# Mutational analysis of a nanobody designed against a bacterial response regulator

The target was a response regulator transcription factor from a Ktedonobacterales bacterium, possibly a single domain of the protein. Its site comprised two helical stretches and neighbouring loop and strand residues, mixing hydrophobic and charged side chains.

Target sequence: MSYPASLTVLVADPDRAQQQIVAECLRSRYQVVAARSIAETVDVIARSRPQILLLELDMPDGDALPLVRKIREERSTQHMIIACVTRRSAIRDKVTGFQAGADDYIVKPINPETFLWRVVLLSRLRQLTY

Starting nanobody: QVQLQESGGGLVQAGSSLRLACAATGSIFSKTSFGWYRQAPGKQRGMVAIIAVNGLEFYADSVKGRFTISRDNAKNTVYLQMNSLKPEDTATYYCHATRPYYDRDDDDSDDYWGQGTQVTVSS

A model of the two together, with the target as the first chain:
């Protein structure tokens, strides 16, 4: 069995341990690239055009929630799958994340046994819609 | 190596405009993403604006609609046009260049920073 080119997941998170856990969860099905700040995230999006963004909202260089809105405003990125993966857990934070255009909102800590399949579900929904 | 030199800071009154410039030398300018950051005393350094290699611009909510980042490839210079300045914009402003690298082995941060230029906005 062969796939078309593997989808690229950008893991935008300043926590190196989180980066490693997510990469280990996803490497069997996805090409994983990393960013650790808003600046790096914007740079990686520009260079690699990932299909899936897993975005920590609390970045060392600021709040990343406005980046979700910007991605949805740009024709070149507006269809990217975005999941917020963050410790922000208040109901208002989740509502604001979905209103900004996130497709999913995952409160840390992630469950390593199921995380791959949550990402697979998101990627399947994108394929059925687009 | 990328070297960054900021200029254009100063003391201005609220409501004024100011344009910062960042001259980049020793780099492949057209293949580099740039940004402006600021730090007020007692606060963490925060992102103000980013311009990516493909021209994508991104702004912090606090400056959106007032500030515009741009680049001039002929002069290897990045600009920050700051309009409708407020006292809350008072900070040291730093030019920043992001390495185009997401395959980094053991290098935690290798971004480039200027020395900073002071912007003071009086009421």
């Amino acid at each position: 069995m062969s796939y078309p080119a593997s989808l690229t997941v950008l893991v935008a998170d300043p926590d190196r341990a989180q980066q490693q856990i997510v990469a280990e969860c996803l490497r069997s099905r996805y090409q994983v690239v990393a960013a650790r700040s808003i600046a790096e995230t914007v740079d990686v999006i520009a260079r690699s055009r990932p299909q899936i963004l897993l975005l920590e909202l609390d970045m060392p260089d600021g709040d990343a929630l406005p980046l979700v809105r910007k991605i949805r405003e740009e024709r070149s990125t507006q269809h990217m799958i975005i999941a917020c993966v963050t410790r922000r857990s208040a109901i208002r934070d989740k509502v604001t994340g979905f209103q900004a255009g996130a497709d999913d909102y995952i409160v840390k800590p992630i469950n390593p046994e199921t995380f791959l399949w949550r990402v697979v579900l998101l990627s399947r929904l994108r394929q059925l819609t687009y | 190596q990328v070297q960054l030199q900021e200029s254009g800071g100063g003391l201005v009154q609220a409501g004024s405009s100011l344009r910062l410039a960042c001259a980049a030398t020793g780099s492949i300018f057209s293949k580099t993403s740039f940004g402006w950051y600021r730090q007020a005393p007692g606060k963490q350094r925060g992102m103000v604006a980013i311009i990516a290699v493909n021209g994508l611009e991104f702004y912090a909510d606090s400056v959106k609609g007032r500030f515009t980042i741009s680049r001039d490839n002929a002069k290897n210079t990045v600009y920050l046009q700051m309009n409708s300045l407020k006292p809350e914009d008072t900070a040291t402003y730093y030019c920043h260049a992001t390495r185009p690298y997401y395959d980094r082995d053991d290098d935690d941060s290798d971004d480039y920073w200027g020395q900073g230029t002071q912007v003071t906005v009086s009421s």

All structures and binding outcomes were computed, not measured. Residues are numbered sequentially, without an antibody scheme, and belong to the nanobody unless assigned to the target. Each design was compared with the template, the best design so far, initially the starting nanobody.

## Design 1

Leu56Ile + Arg99Met + Tyr102Arg + Asp108Pro altered CDR2 and CDR3. Leu56 had rested against target Lys70 and Glu74, Arg99 grazed target Asp43, Tyr102 met target Arg47, and Asp108 paired with target Arg16. Predicted affinity decreased. Ile56 retained only target Glu74, and the salt bridges from positions 104 and 108 disappeared. Arg102 approached target Arg36, possibly adding repulsion.

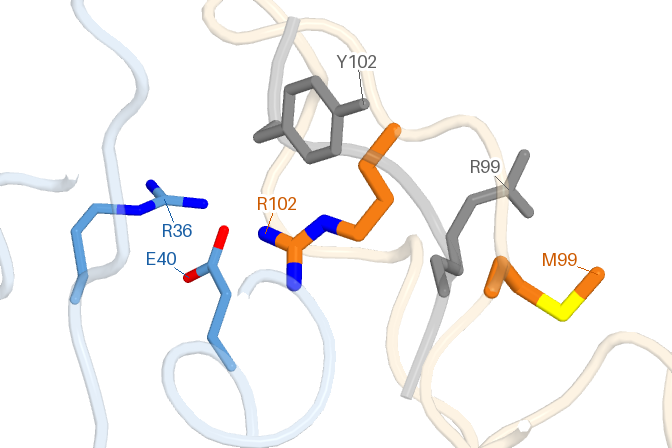
Tyr102Arg and Arg99Met near target Arg36 and Glu40, with the old binder overlaid on the new pose (old side chains gray, new orange, target blue). The close-ups each come from a single predicted structure, whose polar contacts are dashed; some don't hold up in repeat predictions, and the text doesn't count them.

## Design 2

Ala52Phe enlarged a CDR2 residue that lightly touched target Val42 and Ala46. The variant was predicted to bind far less tightly. No reliable pose emerged, perhaps because the ring could not fit against the helix.

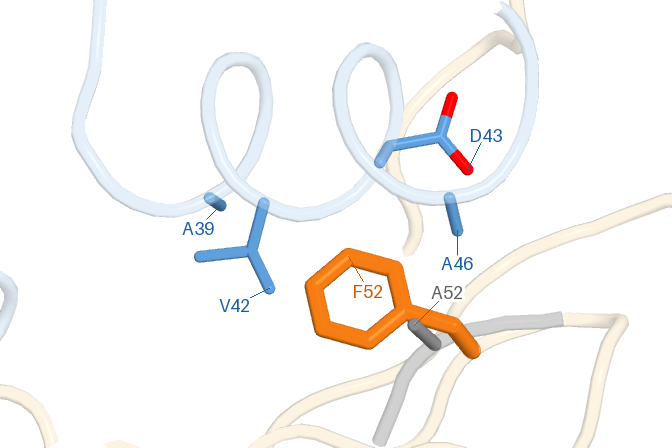
Ala52Phe beside target Val42 and Ala46.

## Design 3

Thr32Val + Ser33Asp + Leu56Met + Asp108Glu included two CDR1 residues: Thr32 brushed target Arg47, and Ser33 hydrogen-bonded to target Asp43. The predicted effect was much weaker binding. The complex could not be placed confidently; Asp33 may have repelled target Asp43, although it was not tested alone.

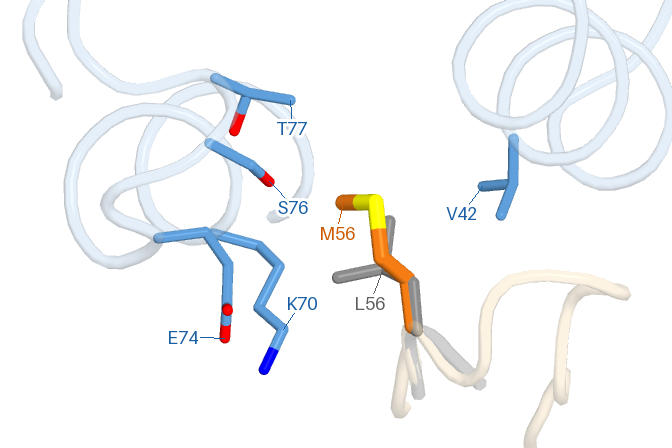
Leu56Met, overlaid on the earlier pose, near target Lys70 and Glu74.

## Design 4

Leu56Arg + Arg99Asn + Tyr102Val + Asp108Glu revisited the positions contacting target Lys70, Glu74, Asp43, Arg47 and Arg16. Together they greatly impaired modelled binding. Without a dependable pose, the cause remained unresolved.

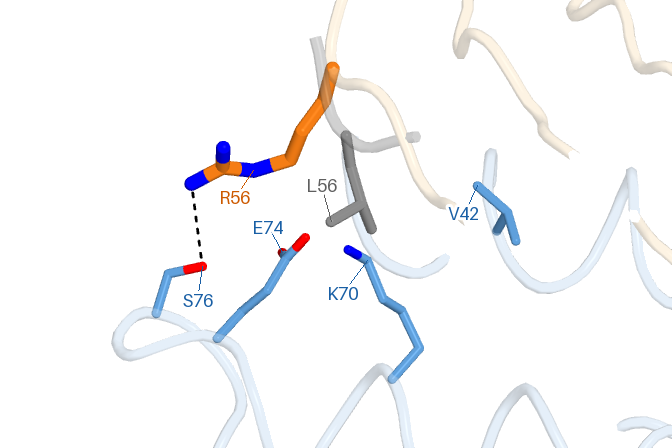
Leu56Arg near target Lys70 and Glu74.

## Design 5

Ser33Arg + Thr98Val + Asp108Tyr + Asp111Ala replaced two hydroxyl residues adjoining target Asp43, the partner of target Arg16, and an acid near target Glu40. Predicted affinity fell sharply, and the pose was uncertain. Arginine complements aspartate in charge but may have been too long for position 33.

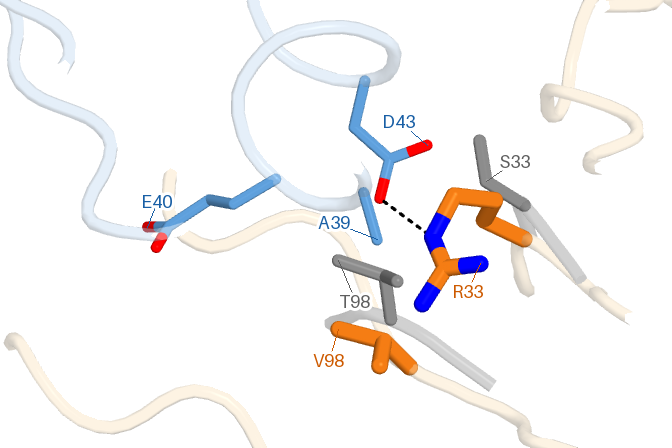
Ser33Arg and Thr98Val near target Ala39, Glu40 and Asp43.

## Design 6

Asn54Met + Glu57Tyr + His96Met + Arg104Trp changed residues that respectively met target Ala46, bonded through the backbone to target Lys70, grazed target Ala39 and paired with target Glu40. This variant was expected to bind much less tightly. No convincing complex formed in the model; added bulk or the forfeited salt bridge could have contributed.

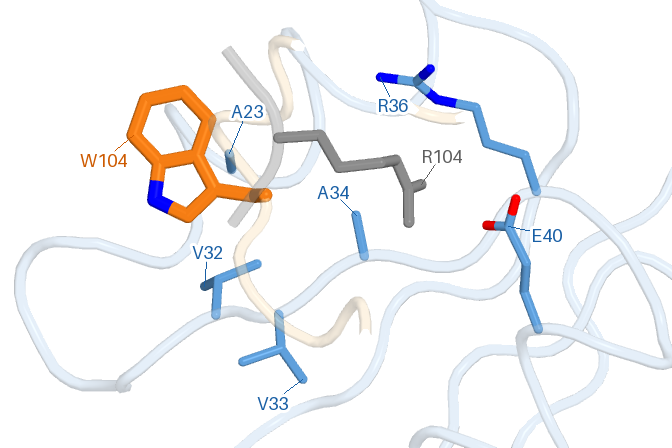
Arg104Trp, overlaid on the earlier pose, near target Arg36 and Glu40.

## Design 7

Ser33Gly removed the side chain bonded to target Asp43. The computed effect was far weaker binding. Glycine scarcely reached that aspartate, and framework Met47 lost its packing against target Ile38 and Asp61. The small hydroxyl apparently helped seat the wider interface.

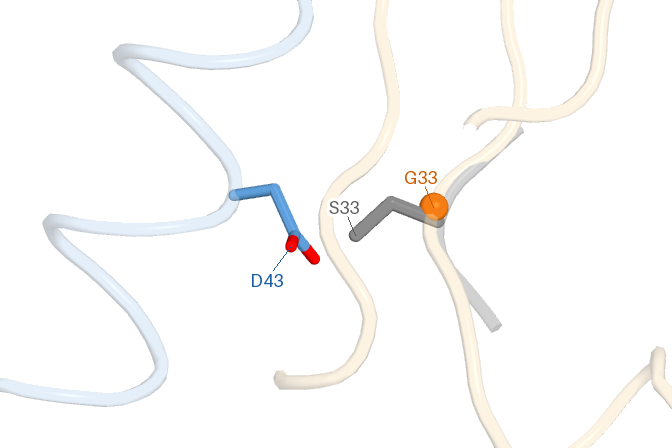
Ser33Gly opposite target Asp43.

## Design 8

Thr98Ala shortened a CDR3 residue lying against target Glu40 and Asp43. It severely impaired predicted binding. Alanine only skimmed target Ala39, whose backbone gained a hydrogen bond from Ser33, while Ser33 and Met47 lost packing. Threonine probably filled space that alanine could not.

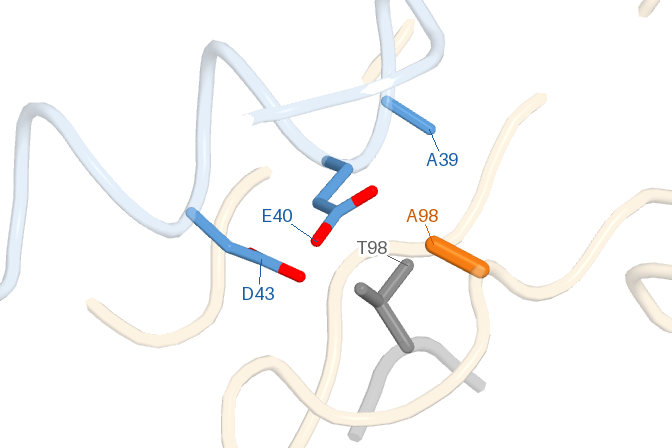
Thr98Ala near target Ala39, Glu40 and Asp43.

## Design 9

Phe58Ile replaced a CDR2 ring nestled among target Ile38, Pro66, Leu67 and Lys70. Computed affinity decreased greatly. Isoleucine contacted target Val42 and Lys70 instead, and the backbone hydrogen bond from Lys31 to target Arg47 vanished, suggesting that the binder sat differently in this setting.

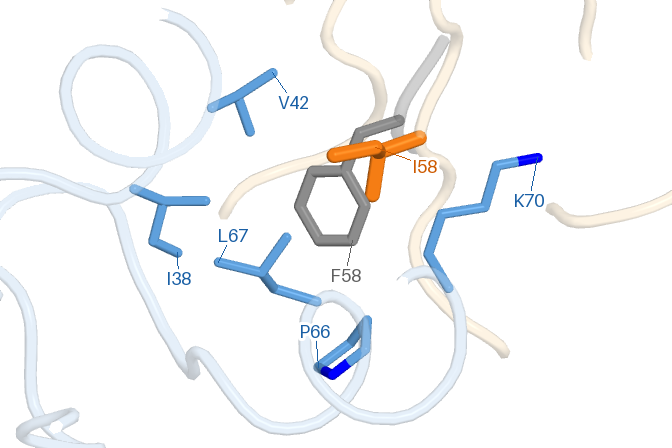
Phe58Ile among target Ile38, Val42, Pro66, Leu67 and Lys70.

## Design 10

Ile50Gly + Pro100Ile + Tyr101Phe + Asp111Ser stripped the side chain covering target Ile38, Ala39 and Val42, and altered CDR3 residues near target Arg47, Asp43 and Glu40. The variant was predicted to bind far less tightly. It adopted another pose, with glancing contacts to target Phe98, Asp104 and Trp117, plausibly because a hydrophobic anchor was gone.

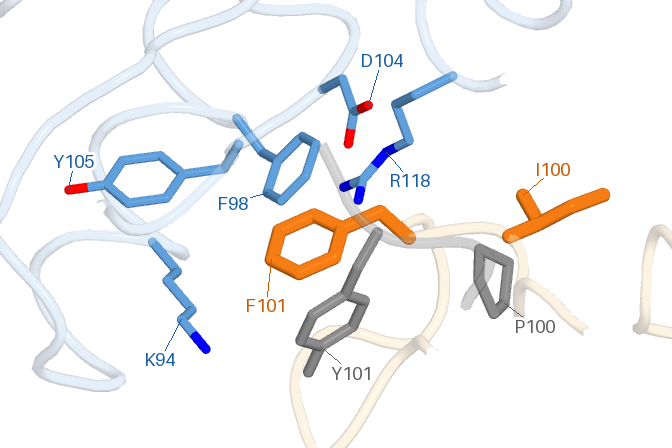
Tyr101Phe and Pro100Ile near target Phe98 and Asp104, with the old binder overlaid on the new pose.

## Design 11

Val53Ala + Phe58Gly + Tyr102Gly + Asp111Thr trimmed two residues contacting target Arg47 and the ring beside target Pro66, and neutralized the acid near target Glu40. The expected result was much weaker binding. The model settled on no trustworthy pose, perhaps because so much packing surface had been removed.

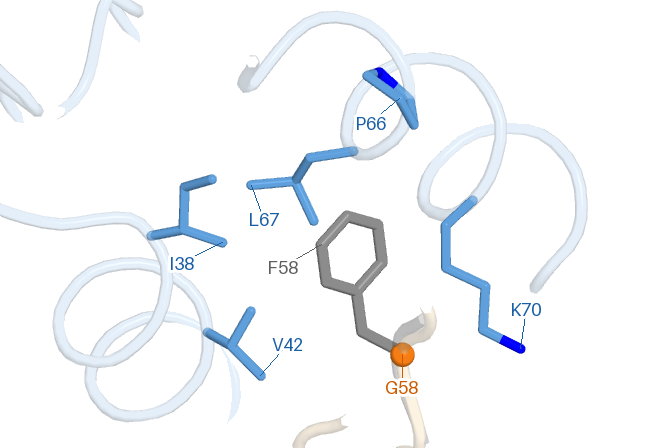
Phe58Gly, overlaid on the earlier pose, near target Ile38, Pro66 and Leu67.

## Design 12

Asp106Gly changed a CDR3 residue with no persistent target contact. It improved predicted binding and was carried into the template. Glycine barely reached target Arg36, so contacts did not explain the gain; greater loop freedom was one possibility.

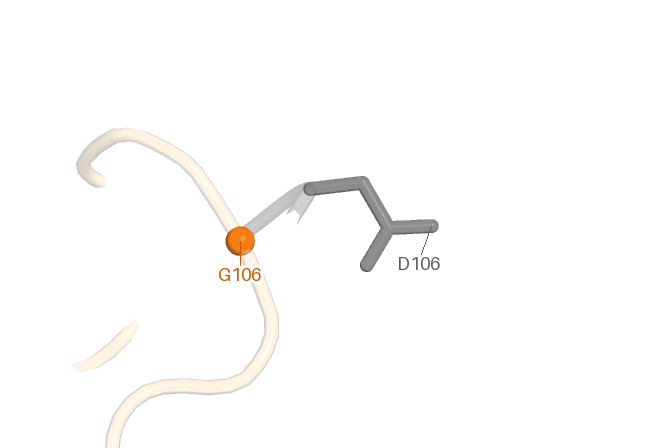
Asp106Gly, with no target residue close enough to draw.

## Design 13

Tyr102Leu replaced a ring that, in the new template, both leaned on and hydrogen-bonded to target Arg47. Predicted affinity decreased. Leucine held no stable contact, and Pro100 also lost target Arg47. Tyrosine's reach and hydroxyl probably suited this polar edge better.

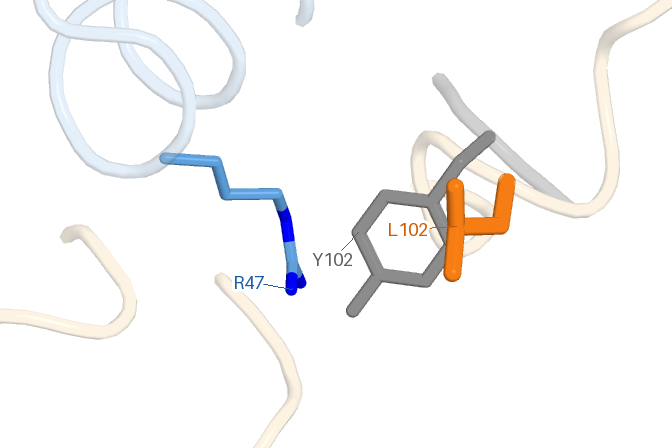
Tyr102Leu near target Arg47.

## Design 14

Ser33Asn + Val53Leu + Leu56Phe + Asp108Ser enlarged residues facing target Asp43, Arg47 and the Lys70/Glu74 pair, and shortened one now grazing target Arg36. The variant was expected to bind far less tightly. Its placement was unreliable, possibly through crowding.

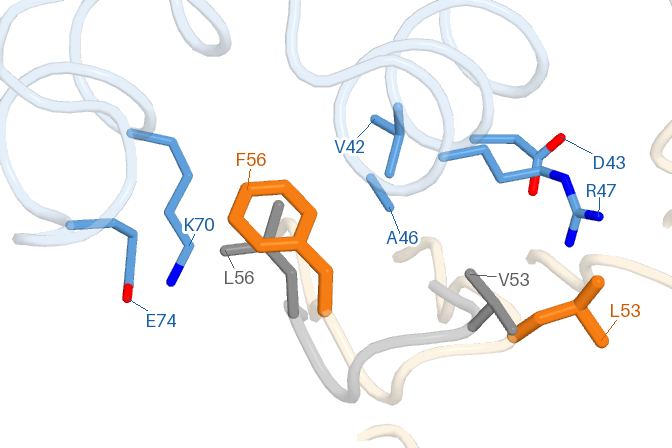
Leu56Phe and Val53Leu near target Arg47, Lys70 and Glu74.

## Design 15

Glu57Thr + Phe58Val + Pro100Val + Asp105Gly altered the backbone partner of target Lys70, the ring beside target Pro66, a proline against target Arg47 and a noncontacting acid. The predicted effect was stronger binding, and all four mutations entered the template.

Val100 packed against target Glu40 and Val44 and made a backbone hydrogen bond to target Asp43, plausibly using the amide hydrogen that proline lacks. Val58 kept target Pro66, Leu67 and Lys70 but not Ile38, showing that a ring was dispensable here. Thr57 only brushed target Lys70, Gly105 made no lasting contact, and Thr98 shifted to target Ala39. No single mutation could be credited.

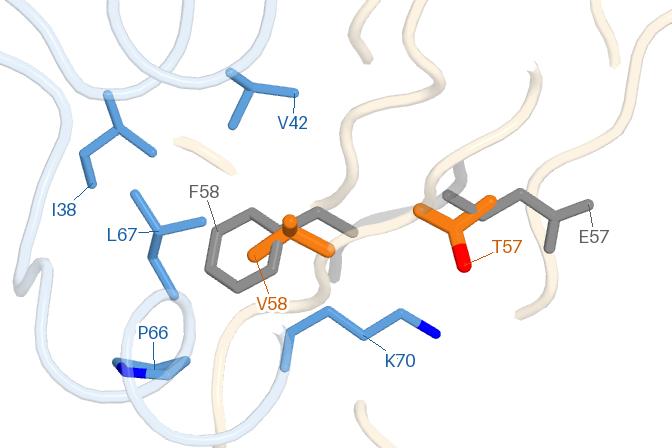
Phe58Val and Glu57Thr near target Pro66, Leu67 and Lys70.

## Design 16

Ile50Trp enlarged the CDR2 residue covering target Ile38, Ala39 and Val42. It strongly impaired modelled binding and left no credible pose. The indole was probably too large for this patch.

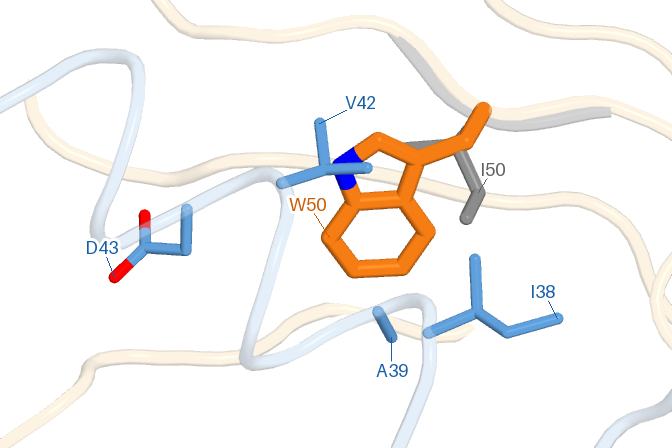
Ile50Trp, overlaid on the earlier pose, near target Ile38, Ala39 and Val42.

## Design 17

Asp108Thr changed a residue that no longer held any regular target contact. Predicted affinity was essentially maintained, and the template was kept. Tyr102 gained packing against target Val44, but threonine itself stayed unengaged, which probably explained the tolerance.

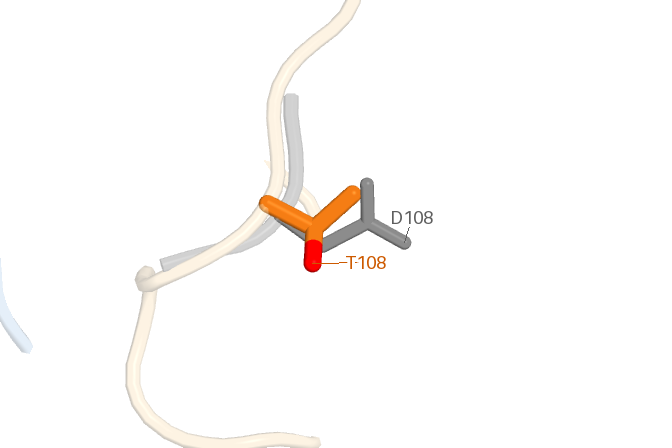
Asp108Thr, with no target residue close enough to draw.

## What the predictions favored

Design 15 was the best overall, carrying Glu57Thr + Phe58Val + Pro100Val + Asp105Gly + Asp106Gly. It had a confidently modelled interface and was predicted to bind far better than the starting nanobody.

Final nanobody: QVQLQESGGGLVQAGSSLRLACAATGSIFSKTSFGWYRQAPGKQRGMVAIIAVNGLTVYADSVKGRFTISRDNAKNTVYLQMNSLKPEDTATYYCHATRVYYDRGGDDSDDYWGQGTQVTVSS

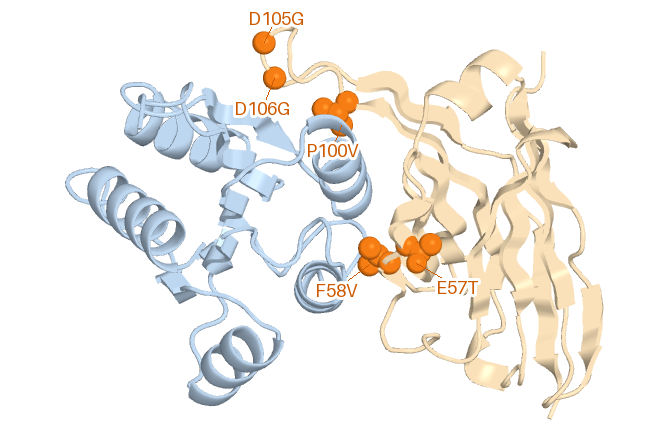
The final complex, with the target pale blue, the binder pale orange and side chains differing from the start as orange spheres.

The predictions favored a close fit along the target's Ile38–Ser48 helix: a small hydroxyl at position 33 for target Asp43, a medium aliphatic side chain at 50, a small residue at 52 and threonine at 98. Tyrosine was preferred at 102, where it finally lay against target Val33 and Ser48. Valines at 58 and 100 supplied hydrophobic packing, the latter also a backbone hydrogen bond, though both were supported only in combination.

The framework also contributed, although it was never mutated. Tyr37 and Met47 engaged target Asp61, while the binder's own Asp61 and Lys64 formed salt bridges with target Arg69 and Glu73.

The predictions disfavored large aromatics at 50 and 52, truncation at 33 or 98, leucine at 102, and isoleucine alone at 58. They favored glycine over aspartate at 106 and accepted it at 105, at the loosely engaged tip of CDR3.